The target here is a DUF1902 domain-containing protein from Eubacteriales, and the binder is a nanobody.

Target sequence: MKYVVFSCETADPEQEIGCTYGIYAENLRISDITSIREEAEELAALLNRMEVSPIHFRDVVEDFVEEKSSL

Starting nanobody, numbered straight along the chain: QVQLQESGGGLVQAGGSLRLSCAASGSTSGILLWGWYRQAPGKEREQVAGILTRRYTKYADSVKGRFTISRDNDTVYLQMNSLKPEDTAVYYCAALLFGDVLRSGDYAYWGQGTQVTVSS

Backbone model:
Amino acid sequence: MKYVVFSCETADPEQEIGCTYGIYAENLRISDITSIREEAEELAALLNRMEVSPIHFRDVVEDFVEEKSSL
Amino acid sequence: QVQLQESGGGLVQAGGSLRLSCAASGSTSGILLWGWYRQAPGKEREQVAGILTRRYTKYADSVKGRFTISRDNDTVYLQMNSLKPEDTAVYYCAALLFGDVLRSGDYAYWGQGTQVTVSS
Repeated sequence: MKYVVFSCETADPEQEIGCTYGIYAENLRISDITSIREEAEELAALLNRMEVSPIHFRDVVEDFVEEKSSL
Repeated sequence: QVQLQESGGGLVQAGGSLRLSCAASGSTSGILLWGWYRQAPGKEREQVAGILTRRYTKYADSVKGRFTISRDNDTVYLQMNSLKPEDTAVYYCAALLFGDVLRSGDYAYWGQGTQVTVSS
């Protein structure tokens, strides 16, 4: 199973382009995890390194976000 | 700077149990991945267990069902049950901080190791 970062771009050309990053794998995806690409890339690398099962994907992302916000 | 200090190693008979501890000190915020590794004489260091953030765990096949990694704040533990002579090794605690995952091939911090010896 491979976790991959993706970005979300606004389709409205008159708005300031905001970019957030999510992660997907097979049929699963979580959008808007962070606005910092490097954070999403590091999370994806950790998910792949630990071979995180799809049934735990959301839990791991939630724990990551919580750990980061407590900084 | 993070410092890791292992404790709890020793000599135990086969079938016995030991609990290793690894206390982190210093600038410990941002540690995302903790691991226990071991190295037997003449062998390469191998990962035994890992814990990602607070609760997601992974184990080497050779220790599944016998070893349990857990974390309490800045301390991680390795409970080792049903020990076998082949578990004899120096056990190392390692930590990987956020920001280091992609930057280099180096892992951020390692403890000095604690000897575990399992007699037959």

Every structure and every outcome below was computed by a structure prediction model, and nothing was measured at the bench.

Round 1 put arginine in place of Leu52, in CDR2 of the starting nanobody. Binding of the target by this binder was predicted to deteriorate badly after the swap, so the starting design stayed the running best. Leu52 had packed on the target's Leu46, Met50 and Val60, a greasy patch. The model found no placement of the arginine variant it could trust, so there are no new contacts to read. My inference is that a charged side chain is a poor match for that patch.

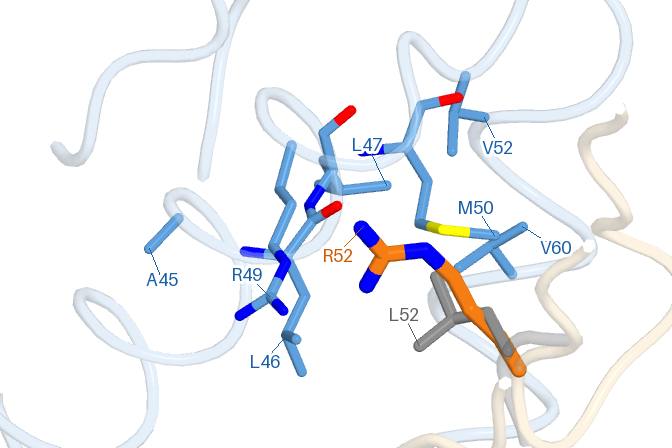
Arginine in place of Leu52 (orange, with the old leucine in gray), laid onto the earlier design's pose among target residues in blue that include Leu46, Met50 and Val60. The close-ups each come from a single predicted structure, whose polar contacts are dashed; a bond that most other predictions lack is treated as absent in the text.

Round 2 put phenylalanine in place of Tyr107, in CDR3. For this variant, predicted affinity for the target stayed about level with the running best, and the swap wasn't kept. Tyr107 had packed on the target's Arg49 and hydrogen-bonded to it. Phenylalanine kept the packing but has no hydroxyl, so the hydrogen bond went. That bond probably added little to the prediction.

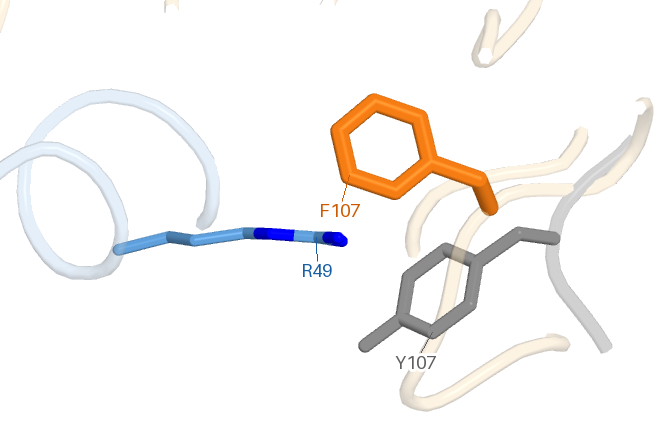
Phenylalanine in place of Tyr107, with the target's Arg49.

Round 3 put glycine in place of Arg55, in CDR2. Predicted affinity after the swap stood roughly level with that of the running best, which stayed as it was. Arg55 had packed on the target's Asp59 and Asp63 and formed a salt bridge with Asp63; glycine has no side chain to do either. Elsewhere, the binder's Arg54 now packed on Asp63 and Lys58 on Glu51, while Arg71 lost its salt bridge with Glu67. Perhaps the neighboring Arg54, also positive, covered part of the loss.

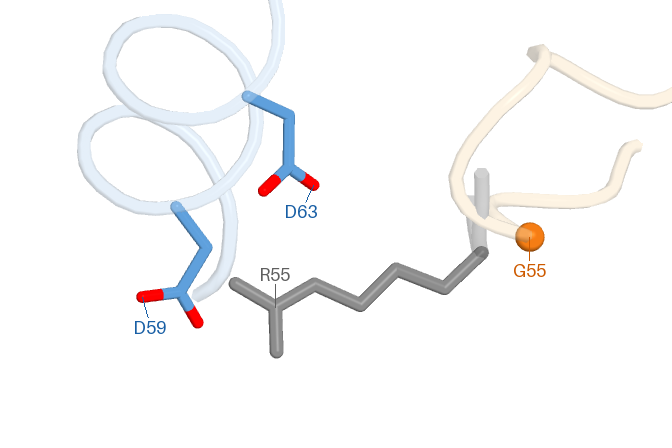
Glycine in place of Arg55, with the target's Asp59 and Asp63.

Round 4 put lysine in place of Thr53, in CDR2. The predicted outcome for engagement of the target was a loss, a clear one, and the running best was unchanged. Thr53 had packed on the target's Asp63. On charge alone, lysine ought to suit an acidic neighbor, but the model gave no reliable placement for this variant, so the contacts can't say why it did worse.

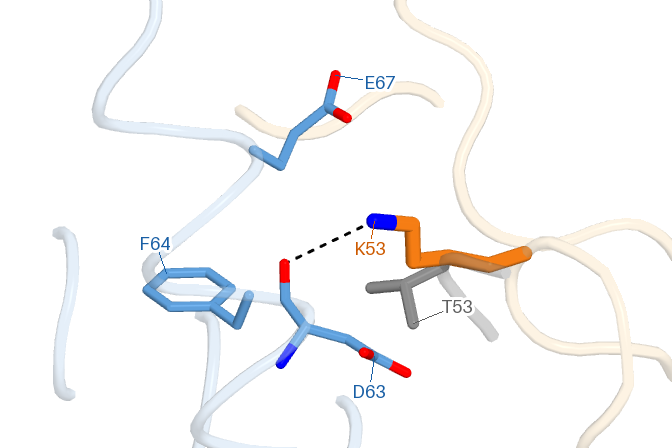
Lysine in place of Thr53, with the target's Asp63, Phe64 and Glu67.

Round 5 went back to CDR3 with serine in place of Tyr107. The substitution was predicted to be close to neutral for target affinity, and it wasn't carried forward. Tyr107's packing and hydrogen bond with the target's Arg49 both disappeared, since the small serine made no lasting contact with the target. Taken with the phenylalanine result, this suggests that the tyrosine's hold on Arg49 counted for little in the prediction.

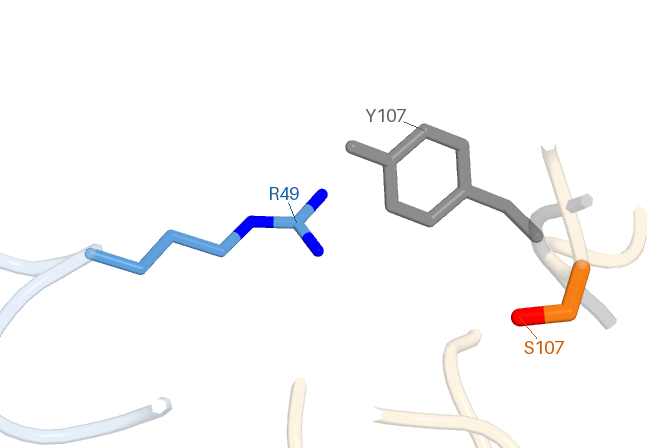
Serine in place of Tyr107, with the target's Arg49.

Round 6 put asparagine in place of Ala108, also in CDR3. Binding of the target by this binder was predicted to improve, and the asparagine version became the running best. Neither the alanine nor the asparagine touched the target. The changes were elsewhere on the binder: Leu32 now packed on the target's Glu67, Phe98 packed on Leu46, and the backbone of Val101 hydrogen-bonded to Glu42. Why a residue away from the interface should bring those about isn't something the contacts explain.

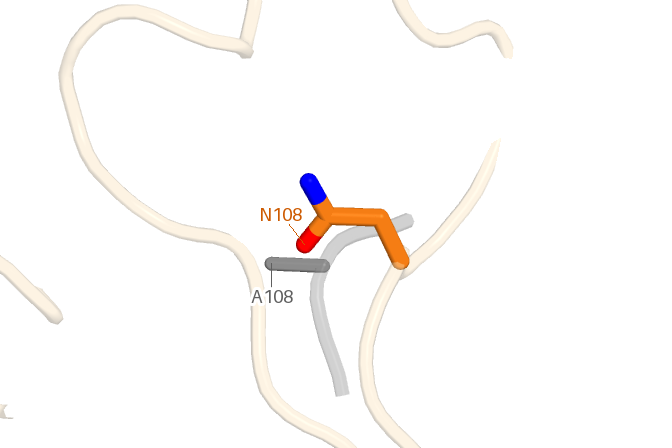
Asparagine in place of Ala108, with no target residue close enough to be drawn.

Round 7 put leucine in place of Thr53, the CDR2 position where lysine had been tried. For this variant, predicted affinity for the target rose relative to the running best, and leucine was kept. In the running best, Thr53 had packed on the target's Asp63 and Phe64; leucine held both and added Glu67. Arg54 also packed on Asp63, though Leu32 and Phe98 gave up the contacts with Glu67 and Leu46 gained a round earlier. A likely reason is that the larger, greasier side chain sits better against Phe64.

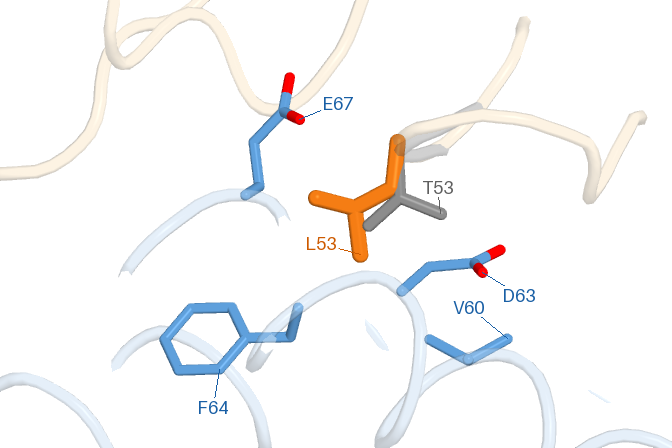
Leucine in place of Thr53, with the target's Val60, Asp63, Phe64 and Glu67.

Round 8 put glutamate in place of that new Leu53. Predicted affinity after the swap stood far below that of the running best, so leucine stayed. Glutamate still packed on the target's Asp63 and Phe64, picked up Val60, and its side chain hydrogen-bonded to the backbone of Phe64. Phe98 and Val101 gained contacts too. However, the contact with Glu67 was gone, and a negative side chain now sat close to the negative Asp63. That repulsion is the likeliest culprit.

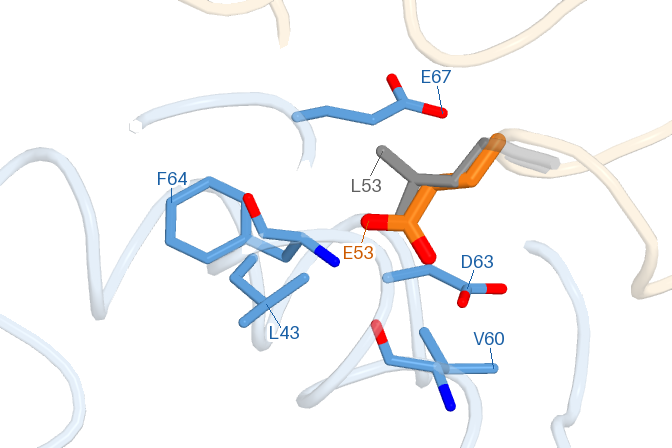
Glutamate in place of Leu53, with the target's Leu43, Val60, Asp63, Phe64 and Glu67.

Round 9 put proline in place of Leu32, in CDR1. The predicted outcome for engagement of the target was a large improvement, and proline joined the running best. Both residues packed on the target's Leu46, so the direct contact hardly differed. Around it, Arg55 gained a salt bridge with Glu62, the side chain of Lys58 hydrogen-bonded to the backbone of Met50, and Phe98 moved its packing from Glu39 to Glu67. Leu33 lost Arg49, and the backbone of Asp100 lost its hydrogen bond to Glu42. The new polar contacts may have helped, but nothing here isolates them.

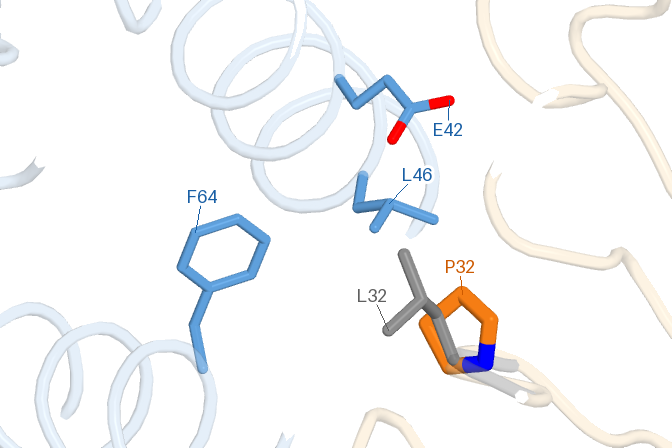
Proline in place of Leu32, with the target's Glu42, Leu46 and Phe64.

Round 10 put valine in place of Ser29, also in CDR1. The substitution was predicted to be more or less neutral for target affinity, and the running best kept its serine. Ser29 sat at the edge of the interface, only just reaching the target's Leu71, and valine did no more. With so little contact either way, a greasier side chain probably had nothing much to work on.

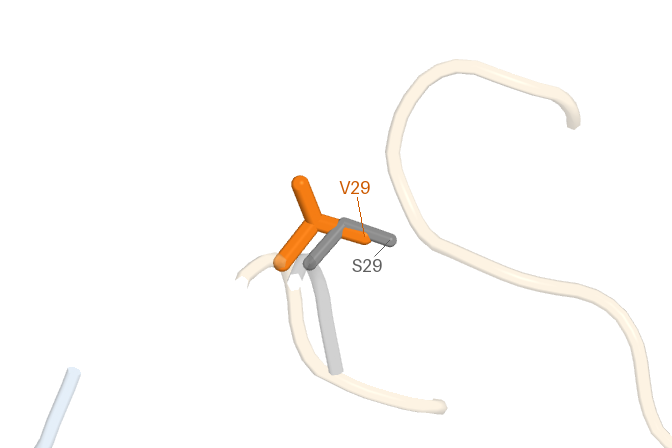
Valine in place of Ser29, with no target residue close enough to be drawn.

Round 11 put valine in place of Leu52, back at the CDR2 position where arginine had been tried. Binding of the target by this binder was predicted to deteriorate, plainly though not drastically, and leucine stayed. Leu52 packed on the target's Leu46, Met50 and Val60, whereas valine packed on Met50 alone. The backbone of Gly105 gained a hydrogen bond to Arg49, evidently not enough to compensate. Valine is greasy too, so the likely problem is its smaller size.

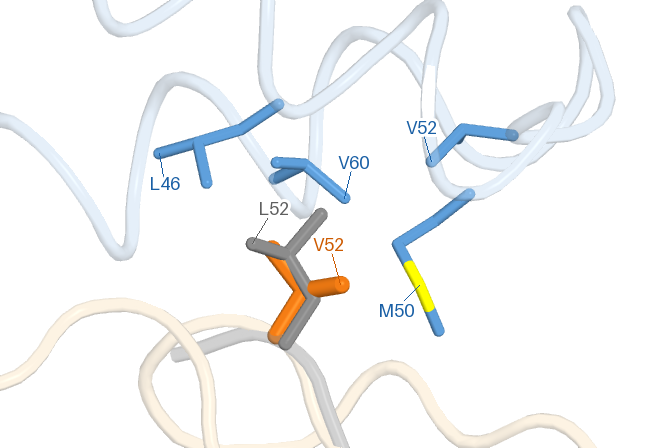
Valine in place of Leu52, with the target's Leu46, Met50, Val52 and Val60.

Round 12 put glutamate in place of Asp106, in CDR3. For this variant, predicted affinity for the target stayed about level with the running best, which was left alone. Asp106 had packed on the target's Arg49 and formed a salt bridge with it. Glutamate carries the same charge but was left with only a marginal contact. Meanwhile Leu33 packed on Arg49 and the backbone of Gly105 hydrogen-bonded to it, which may have made up the difference.

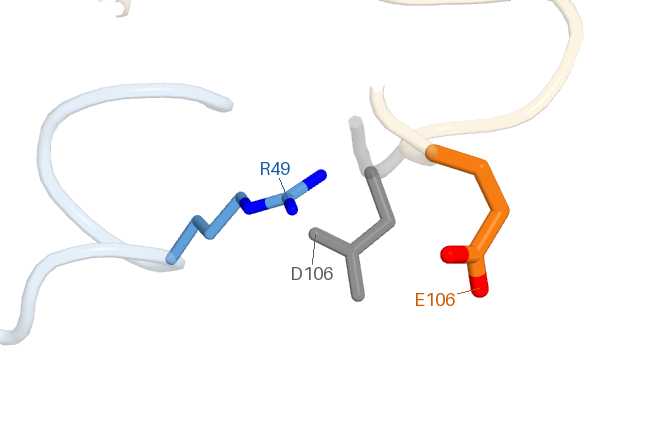
Glutamate in place of Asp106, with the target's Arg49.

Round 13 put alanine in place of Val101, in CDR3. Predicted affinity after the swap stood below that of the running best, so valine stayed. Both side chains packed on the target's Glu42 and Leu46, and the alanine version even gained contacts to Arg49 from Leu33 and the backbone of Gly105. The plausible reason is size: alanine offers less greasy surface to Leu46.

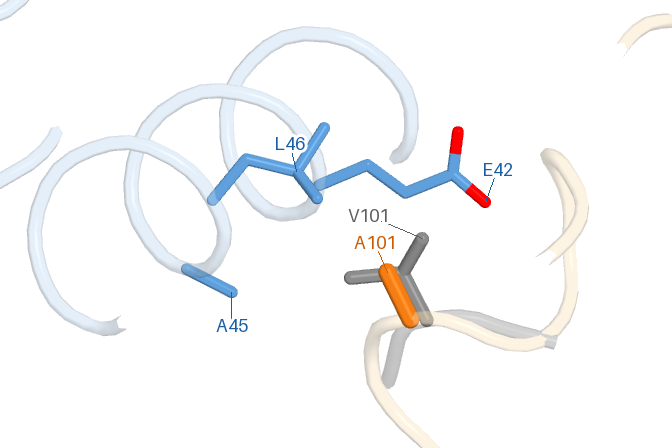
Alanine in place of Val101, with the target's Glu42, Ala45 and Leu46.

Round 14 put methionine in place of Pro32, the CDR1 residue brought in earlier. The predicted outcome for engagement of the target was a heavy loss, and proline stayed. Methionine actually touched more of the target, packing on Phe64 and Glu67 as well as Leu46. Against that, the side chain of Lys58 lost its hydrogen bond to the backbone of Met50, and Phe98 swapped Glu67 for Glu39. Contacts alone don't account for so large a drop.

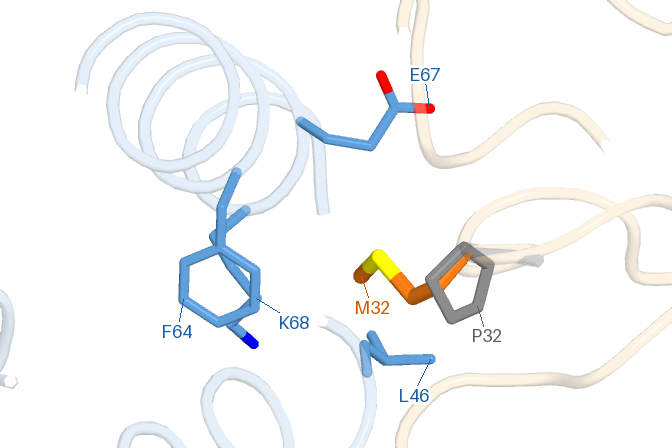
Methionine in place of Pro32, with the target's Leu46, Phe64, Glu67 and Lys68.

Round 15 put glutamate in place of Leu52. The substitution was predicted to reduce target affinity severely, and the running best held. Glutamate packed only on the target's Met50, losing Leu46 and Val60. Nearby, Leu33 let go of Met50, Leu53 of Glu67 and Arg54 of Asp63. As with arginine here, a charge facing a greasy patch is the probable trouble.

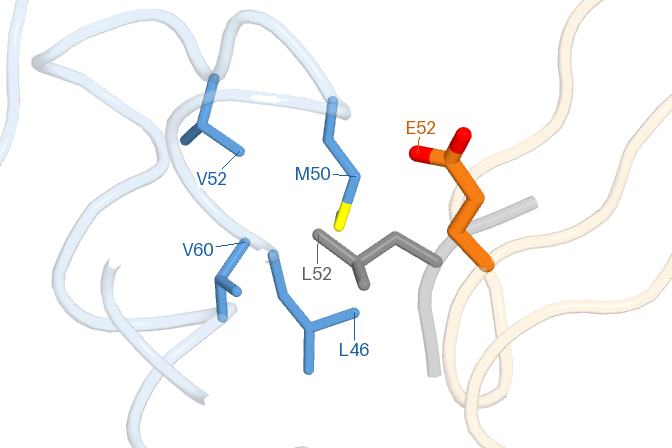
Glutamate in place of Leu52, with the target's Leu46, Met50, Val52 and Val60.

Round 16 put tyrosine in place of Leu52. Binding of the target by this binder was predicted to deteriorate sharply, and leucine stayed once more. Tyrosine kept Met50 and Val60 and added Val52, but lost Leu46. Arg55 also lost its packing and salt bridge with Asp59. Tyrosine is bulkier and more polar than leucine, so it probably fits this spot poorly.

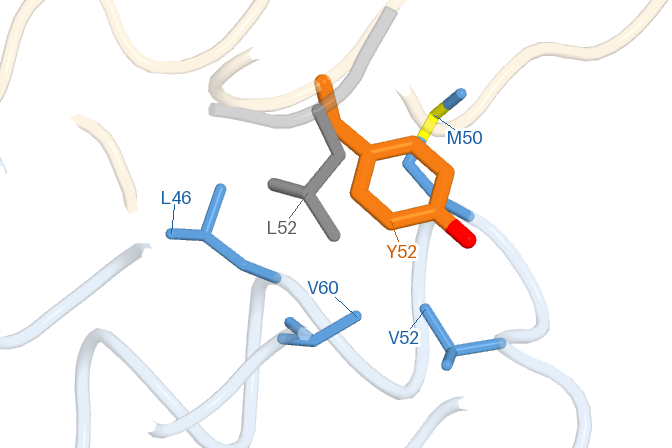
Tyrosine in place of Leu52, with the target's Leu46, Met50, Val52 and Val60.

That leaves the round 9 design as the overall best, carrying Asn108, Leu53 and Pro32, and predicted to bind far better than the starting nanobody.

Final nanobody: QVQLQESGGGLVQAGGSLRLSCAASGSTSGIPLWGWYRQAPGKEREQVAGILLRRYTKYADSVKGRFTISRDNDTVYLQMNSLKPEDTAVYYCAALLFGDVLRSGDYNYWGQGTQVTVSS

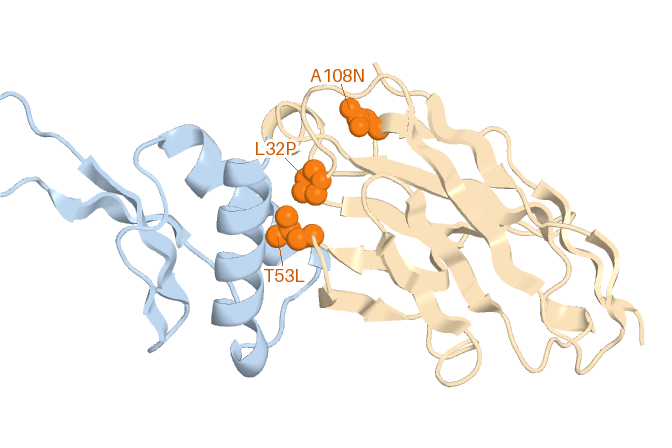
The whole final complex, with the target in pale blue, the binder in pale orange and the side chains that differ from the start as orange spheres.

So what does this target want from a binder? The predictions favor a greasy center with positive charge around it. Position 52 matters most clearly: leucine spans Leu46, Met50 and Val60, and valine, tyrosine, arginine and glutamate all did worse there. Keep it greasy, and keep it leucine-sized. Position 101 also favors valine over the smaller alanine against Leu46.

At position 53, leucine beat threonine beside Phe64, and glutamate was strongly disfavored near Asp63. Lysine lost to threonine as well, so acidic neighbors don't guarantee that a positive side chain will help. At position 32, proline was favored over both leucine and methionine, for reasons the contacts leave open.

In the final model, Arg54 and Arg55 face the acidic stretch of Asp59, Glu62, Asp63, Glu66 and Glu67, and Lys58 pairs with Glu51. That makes positive charge a sensible choice there, with a caveat: glycine at 55 cost little in the starting design, and it was never retried in the final one. Around Arg49, positions 106 and 107 look forgiving, as does position 29 at the edge. Asn108 helped without touching the target, so it's worth keeping, but not worth building a theory on.

The main things to avoid are charge or the wrong size at 52, a negative side chain at 53, and assuming that more contacts mean a better binder. Methionine at 32 had more of them, and was predicted to do far worse.